The nanobody covers a largely helical surface of a DivIVA domain-containing protein from Actinomycetes, together with an adjoining proline-rich loop. All structures and binding outcomes here come from computation, not measurement.

Target: MAAEHSAARFPVPRIPRSPEGAQGYDVAEVDAFLARVREALEGPGPSPLEGRAPLLSTHVRATVFSGARGGYRPEAVDEVLDTAEDALAAAEREQVLCLRGPEAWQQHVEALTVLLRGRIERPRAQRFRHPRRSRAQGYSAAHVDVLCERLGARLTDSGPLDPAELRGAVFPPAHGERSYEEQQVDAFLDRAVQLLLALR

Starting nanobody: QVQLQESGGGLVQAGGSLRLSCAASGNIFILPNMGWYRQAPGKEREFVAAIYDIGIPYYADSVKGRFTISRDNAKNTVYLQMNSLKPEDTAVYYCASIDYDYWGQGTQVTVSS

Predicted complex (target, then binder):
Amino acid sequence: MAAEHSAARFPVPRIPRSPEGAQGYDVAEVDAFLARVREALEGPGPSPLEGRAPLLSTHVRATVFSGARGGYRPEAVDEVLDTAEDALAAAEREQVLCLRGPEAWQQHVEALTVLLRGRIERPRAQRFRHPRRSRAQGYSAAHVDVLCERLGARLTDSGPLDPAELRGAVFPPAHGERSYEEQQVDAFLDRAVQLLLALR
Amino acid sequence: QVQLQESGGGLVQAGGSLRLSCAASGNIFILPNMGWYRQAPGKEREFVAAIYDIGIPYYADSVKGRFTISRDNAKNTVYLQMNSLKPEDTAVYYCASIDYDYWGQGTQVTVSS
Repeated sequence: MAAEHSAARFPVPRIPRSPEGAQGYDVAEVDAFLARVREALEGPGPSPLEGRAPLLSTHVRATVFSGARGGYRPEAVDEVLDTAEDALAAAEREQVLCLRGPEAWQQHVEALTVLLRGRIERPRAQRFRHPRRSRAQGYSAAHVDVLCERLGARLTDSGPLDPAELRGAVFPPAHGERSYEEQQVDAFLDRAVQLLLALR
Repeated sequence: QVQLQESGGGLVQAGGSLRLSCAASGNIFILPNMGWYRQAPGKEREFVAAIYDIGIPYYADSVKGRFTISRDNAKNTVYLQMNSLKPEDTAVYYCASIDYDYWGQGTQVTVSS
């Protein structure tokens, strides 16, 4: 029993490389980031590094890697990052419960719920901003709206919607009033993943 | 995307206090983790303080015990209370959305001896 509590909380499998000549993620950047994740999960707890904020689960969602020929396969890295995000979110919940108690955690969950419901409850085609330039590409508002409605159902009755479905969401392109600004939708989905992880 | 607007900077004598504010508007979904950074002339921008949506603050060692970060989510505003100011705290202070790398314009803080 005790030995299993000492095991690495974030075991990283070997990450395959992209096929010869194909683009992948830069190996050094990925390795450095995963080392930071392991340190955050297995080290003495979150503390500011000199000149840097601590690593949290939301940082995983925002991380970008350079391309490199023969680098790590992007899909394999993305799966490892999803595992990292799940582990960091669980550790963050444990920290809040330990330091601040269950009421503080519930307030956090409720705040996320209120934030997301503010958009979910808007009418179709009015949930997010349209791209400012009329020819700028955005996400199909109709497809985003369907996903928002599924998320609303999940929040009301615990219907099936897994973080993986949000992480894997793909929307056809659209323009004008039939589209939503991509960056606003992406940030909303990042917060939605955060909420689904918090509800576990 | 998001606008971050700092206020509250100015000139103050050593030992004095200032309170910085950072009001956010626009894409509020990028605001889960907010922070303050500062940059003195000729130096690299450095971390000062962060406050995460889970309510846990973090501070650079150089400001621990003197600075307090807080947030008012209803107003989408983050605050930095700076007490016991020293001349080495002189810098332009920037508010940031840490995860998404968005920055305000900065506010000057000058601490005279």

Numbering is sequential along each chain and follows no antibody scheme. Initially, CDR1 lies against target Leu115 and the helix bearing Gln184 and Arg191, CDR2 stretches from target Pro54 to His108, and CDR3 reaches target Thr58 and Asp190. All substitutions are in the binder.

## Round 1

The combination p.Pro32Thr/p.Ile54Leu/p.Gly55Leu/p.Tyr58Phe is expected to help, and becomes the working design. In CDR1, Thr32 adds a hydrogen bond to target Arg191 that proline could not make. In CDR2, position 54 moves from target Val96 and His108 to Ala111, Leu55 trades glycine's backbone bond to target Arg100 for packing on Gln107, and Phe58 keeps target Pro54 but loses Pro46. No single substitution can be credited.

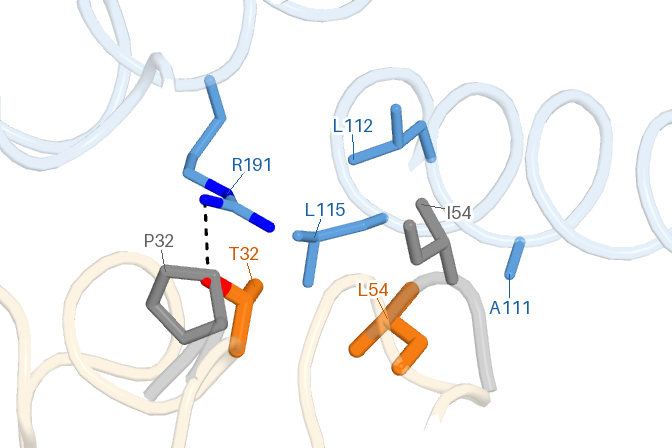
Old side chains (gray, superimposed on the new pose) and new ones (orange) for p.Ile54Leu/p.Pro32Thr, with target Ala111, Leu115 and Arg191 in blue. Throughout, dashed lines are the polar contacts of just the one model drawn; the text goes by what most predictions agree on, which may be fewer bonds.

## Round 2

On its own, p.Asn27Ile is predicted to be severely damaging. Asn27 in CDR1 hydrogen-bonds to the backbone of target Gln183 and rests against Gln184. Isoleucine leaves no reliable pose, plausibly because this polar spot needs a side chain that can hydrogen-bond.

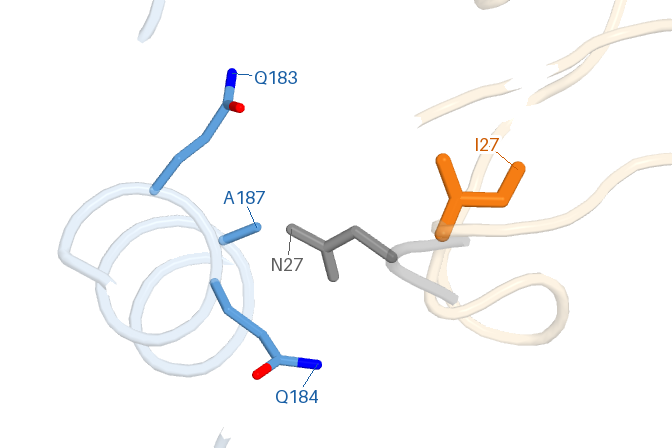
The p.Asn27Ile variant overlaid on the earlier pose, beside target Gln183 and Gln184.

## Round 3

Together, p.Phe29Leu/p.Ile30Thr are expected to hurt. Phe29 in CDR1 nestles among target Leu115, Arg119, Gln184, Ala187, Phe188 and Arg191. The smaller leucine loses Arg119 and Gln184, though its backbone bonds to Arg191. Thr30 gives up isoleucine's packing on target Gln183, and binder Asp53 ends up near the like-charged target Glu92. An underfilled pocket is a likely contributor.

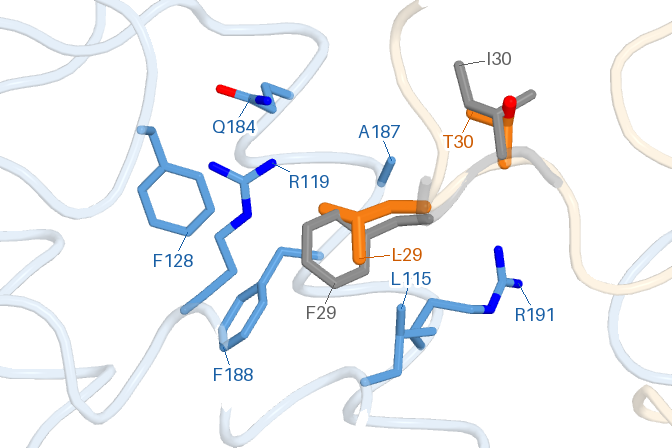
The site of p.Phe29Leu/p.Ile30Thr, with target Leu115, Arg119, Phe188 and Arg191.

## Round 4

The set p.Tyr52His/p.Asp53Gln/p.Ile98Leu/p.Asp99Phe is predicted to be damaging. In CDR2, His52 loses tyrosine's hold on target Pro54, and Gln53 swaps bonds to target His108 and Gln194 for one to Arg191. In CDR3, Leu98 still meets target Ala53, while Phe99 replaces a hydrogen bond to target Thr58 with packing on target Leu55 and His59. The whole pose shifts, making blame hard to assign.

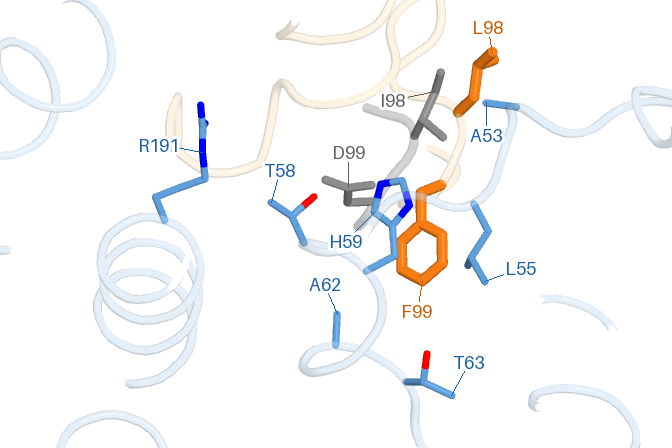
A view of p.Asp99Phe/p.Ile98Leu near target Ala53, Leu55, Thr58 and His59.

## Round 5

With p.Ile30Gly, the change is expected to hurt badly, and no credible pose remains. Ile30 packs only on target Gln183, which seems too little to explain this. Glycine may instead loosen CDR1, which must hold the neighboring Phe29 in place.

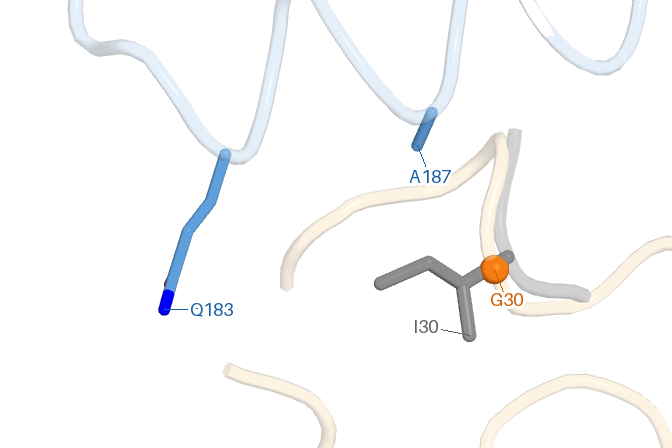
The site of p.Ile30Gly, with target Gln183 and Ala187.

## Round 6

For p.Asn27Phe/p.Ile28Trp/p.Phe58Trp/p.Tyr59Val, the prediction is severe damage, with no dependable pose. Previously, Asn27 bonded to target Gln183, Ile28 lay on target Leu115, Phe58 lay on target Pro54 and Tyr59 grazed target Pro48. Losing the polar group at 27 echoes round 2, although the added bulk could also matter.

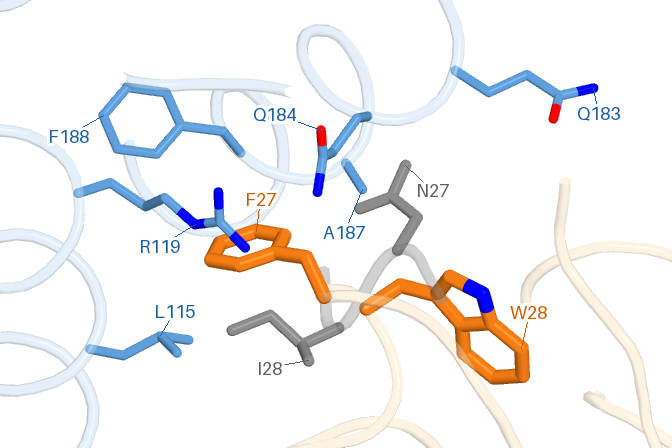
A view of p.Asn27Phe/p.Ile28Trp beside target Leu115, Gln183 and Gln184.

## Round 7

The pair p.Asn27His/p.Phe58Trp is expected to hurt. Histidine keeps position 27 polar, bonding to target Gln184 instead of the Gln183 backbone. Trp58 spreads from target Pro54 onto Pro46 and Gln95, but binder Tyr52 loses its bond to the Pro54 backbone and binder Ile98 leaves target Ala53. The larger ring may gain contacts at its neighbors' expense.

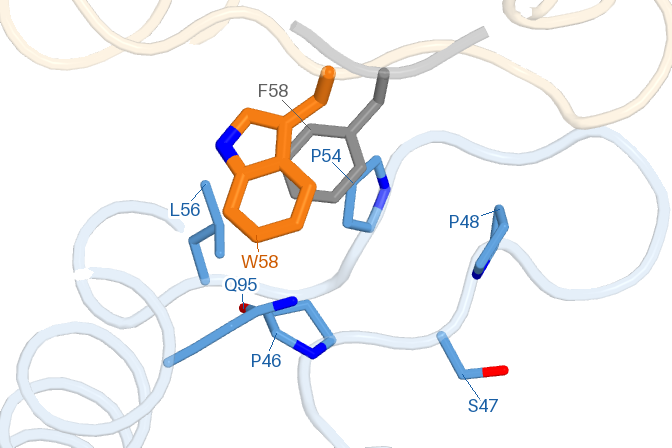
The site of p.Phe58Trp, with target Pro46, Pro54 and Gln95.

## Round 8

In CDR2, p.Tyr52Leu/p.Asp53Arg/p.Leu54Pro/p.Tyr59Thr is predicted to be highly damaging, and the binder cannot be placed with confidence. The substitutions remove Tyr52 from target Pro54 and Leu56, and Asp53 from target His108 and Gln194, besides lighter contacts at 54 and 59. Arginine would bring positive charge near target Arg191, and proline could distort the loop.

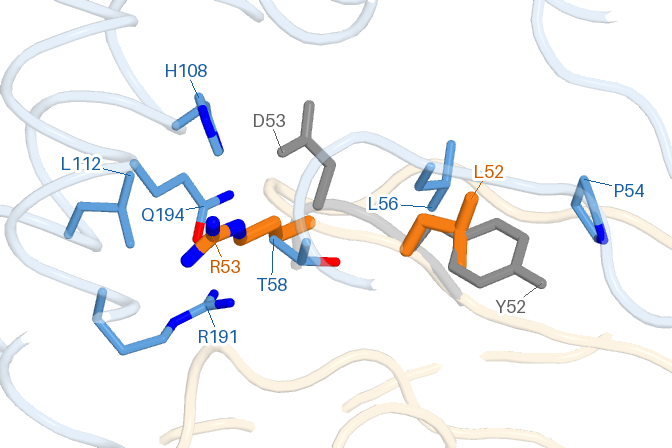
The p.Asp53Arg/p.Tyr52Leu substitutions overlaid on the earlier pose, with target Pro54, Leu56, His108 and Arg191.

## Round 9

The two substitutions p.Tyr52Asp/p.Tyr100Trp are expected to hurt greatly, leaving the pose unresolved. A short, charged aspartate seems ill suited to covering target Pro54 and Leu56 as Tyr52 does. In CDR3, tryptophan lacks the hydroxyl with which Tyr100 can bond to target Asp190. Either could be responsible.

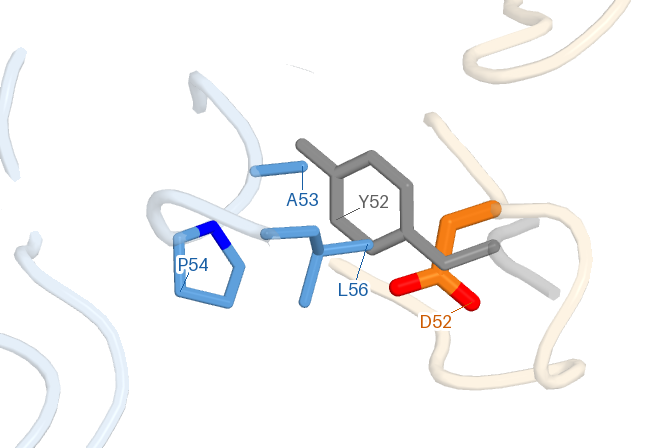
The site of p.Tyr52Asp, with target Ala53, Pro54 and Leu56.

## Round 10

Alone, p.Thr32Tyr is predicted to be tolerated, with no real change, so Thr32 stays. Tyrosine gives up the hydrogen bond to target Arg191 but still packs against it, and reaches target Leu112 and Leu115. The extra hydrophobic contact may offset the lost bond.

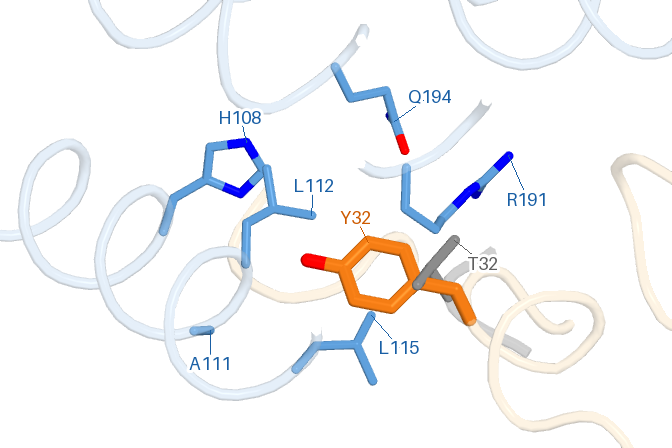
A view of p.Thr32Tyr among target Leu112, Leu115 and Arg191.

## Round 11

The single substitution p.Asn33Gln is predicted to be advantageous and joins the working design. Asn33 in CDR1 bonded to target Thr58. Glutamine, one methylene longer, bonds to the backbone of target Pro54 and packs on Pro54 and Leu56. Binder Tyr52 relinquishes Pro54 and Thr32 loses its bond to target Arg191, while binder Asp53 gains a salt bridge to that arginine and Asp99 a bond to target His59. The longer reach appears to allow a better polar network overall.

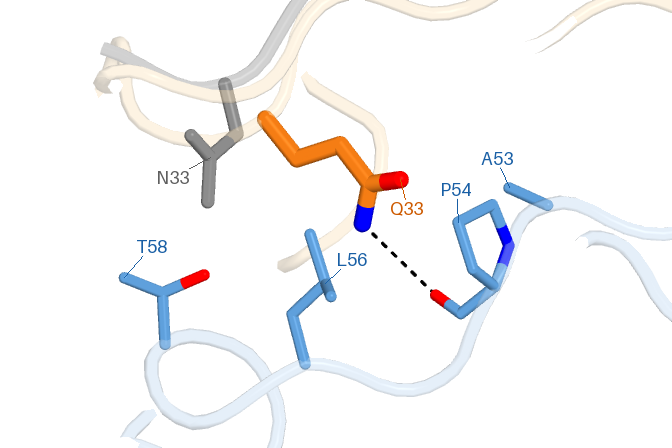
The site of p.Asn33Gln, with target Pro54, Leu56 and Thr58.

## Round 12

Taken together, p.Thr32Val/p.Tyr52Asn/p.Pro57Ala/p.Phe58Ser are expected to hurt. Val32 preserves threonine's packing, and Pro57 had only brushed target Arg100. The larger losses involve the aromatics: Asn52 keeps target Leu56 but loses Thr58 and Glu92, and Ser58 all but abandons target Pro46, Ser47, Pro48 and Pro54. Small polar side chains probably cannot cover this loop as rings do.

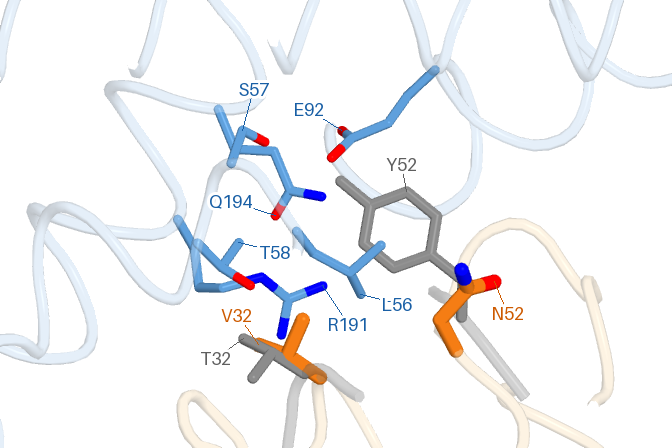
A view of p.Tyr52Asn/p.Thr32Val with target Leu56, Thr58, Glu92 and Arg191.

## Round 13

The pair p.Ile30Val/p.Pro57Ala is expected to help, and both are carried forward. Val30, like isoleucine, only skims target Ala187, and Ala57 loses proline's faint contact with target Arg100. The backbone bond to target Arg191 passes from binder Phe29 to Leu31, while binder Ile28 leaves target Leu115 and Asp99 loses its bond to target His59. These contacts do not explain the gain.

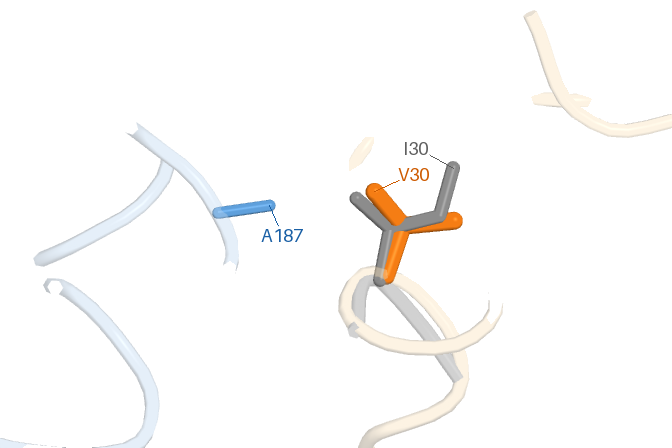
The site of p.Ile30Val, next to target Ala187.

## Round 14

Combining p.Thr32Tyr/p.Leu54Asp is predicted to be very damaging. Tyr32 adds target Gln194 to threonine's contacts, and Asp54 bonds to target His108 where leucine merely brushed Arg100. However, binder Leu55 comes off target Trp105, and binder Gln1 loses its bond to target Gln183. Tyr32 was tolerated on an earlier background, so suspicion falls on placing a second acid beside Asp53, though that is not tested alone.

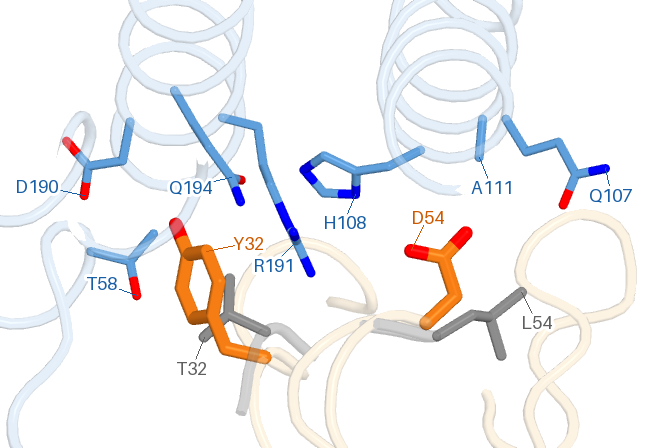
A view of p.Thr32Tyr/p.Leu54Asp with target Thr58, His108, Arg191 and Gln194.

## Round 15

With p.Leu31Ile/p.Asp99Thr, the expectation is that the changes hurt. Ile31 loses leucine's backbone bond to target Arg191, which returns to binder Phe29. Thr99 still packs on target Thr58 and His59 but lacks aspartate's bond to Thr58. Binder Gln33 also loses its bond to target Pro54, suggesting that the disturbance spreads through the polar network.

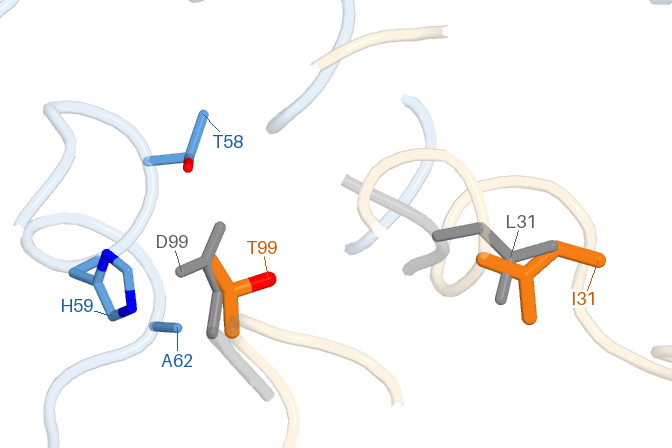
The p.Asp99Thr/p.Leu31Ile substitutions, with target Thr58, His59 and Ala62.

## Round 16

The set p.Asp53Glu/p.Phe58Tyr/p.Tyr59Phe/p.Tyr102Trp is predicted to be severely damaging, with no trustworthy pose. Glutamate keeps the charge at 53, but its extra length may misalign the links to target Arg191 and Gln194. Tyr58 adds a hydroxyl where phenylalanine meets target Pro46 and Pro54. Tyr59 and Tyr102 had little or no target contact, and the cause remains uncertain.

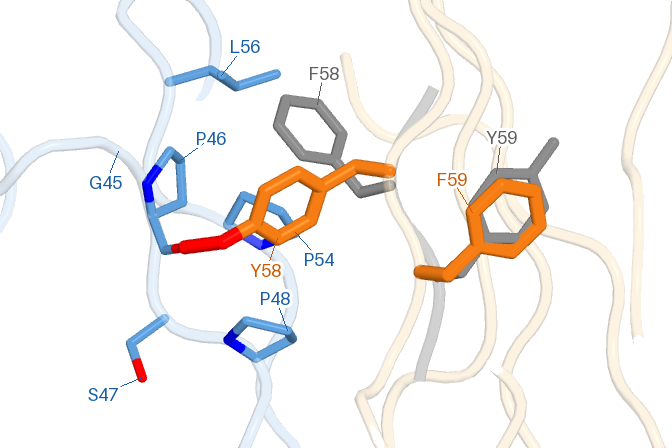
The site of p.Phe58Tyr/p.Tyr59Phe, with target Pro46, Pro48 and Pro54.

## Round 17

In CDR2, p.Ile56Ser/p.Phe58Tyr is expected to hurt considerably. Serine forfeits isoleucine's packing on target Gln95 and Val96, while Tyr58 loses target Pro46 and hardly meets Pro54. Bonds from binder Gln1 and Leu31 also disappear. Tyr58 packed on both prolines in the starting design, so its poor fit here probably depends on its surroundings.

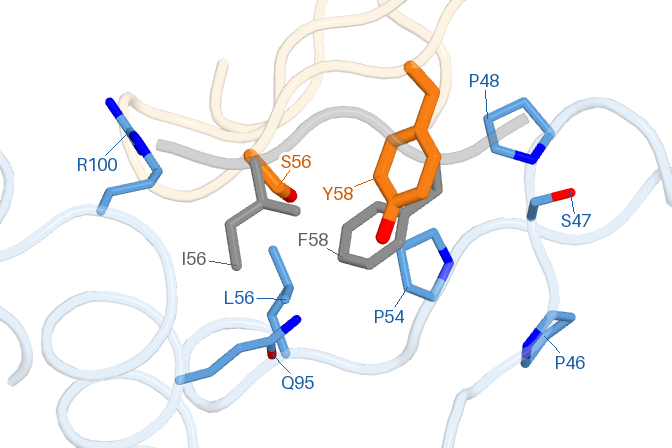
A view of p.Phe58Tyr/p.Ile56Ser with target Pro46, Pro54, Gln95 and Arg100.

## What the target wants

The best design is that of round 13, carrying p.Ile30Val/p.Pro32Thr/p.Asn33Gln/p.Ile54Leu/p.Gly55Leu/p.Pro57Ala/p.Tyr58Phe. It is predicted to be far better than the start, with a confidently modelled interface.

Final nanobody: QVQLQESGGGLVQAGGSLRLSCAASGNIFVLTQMGWYRQAPGKEREFVAAIYDLLIAFYADSVKGRFTISRDNAKNTVYLQMNSLKPEDTAVYYCASIDYDYWGQGTQVTVSS

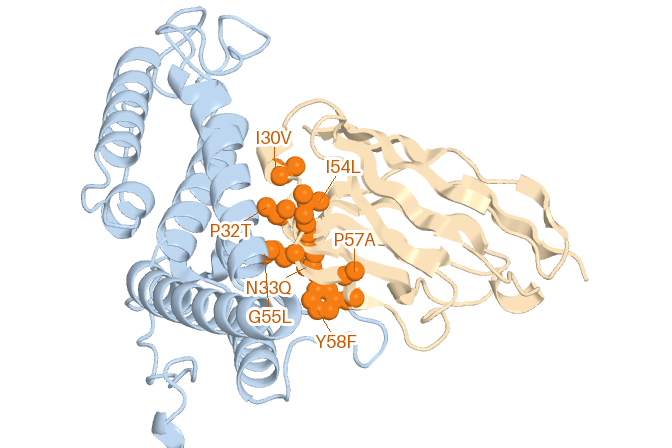
The final complex, with the target pale blue, the binder pale orange and side chains that differ from the start as orange spheres.

The predictions favor aromatic rings at three binder positions: Phe29 in the pocket around target Leu115 and Phe188, Tyr52 over target Leu56, and Phe58 against target Pro46 and Pro54. Aliphatic Leu55 and Ile56 cover the patch around target Val96.

Among polar residues, they favor Asn27 beside target Gln184, Gln33 reaching the target Pro54 backbone, Asp53 paired with target Arg191, Asp99 at target Thr58 and Tyr100 at target Asp190. Position 32 accepts threonine or, in one setting, tyrosine.

The clearest things to avoid are isoleucine at 27 and glycine at 30, each predicted to be severely damaging alone. Shrinking the aromatics, replacing Asp53 or Asp99, and putting an acid at 54 or serine at 56 are also disfavored, though that evidence comes only from combined substitutions.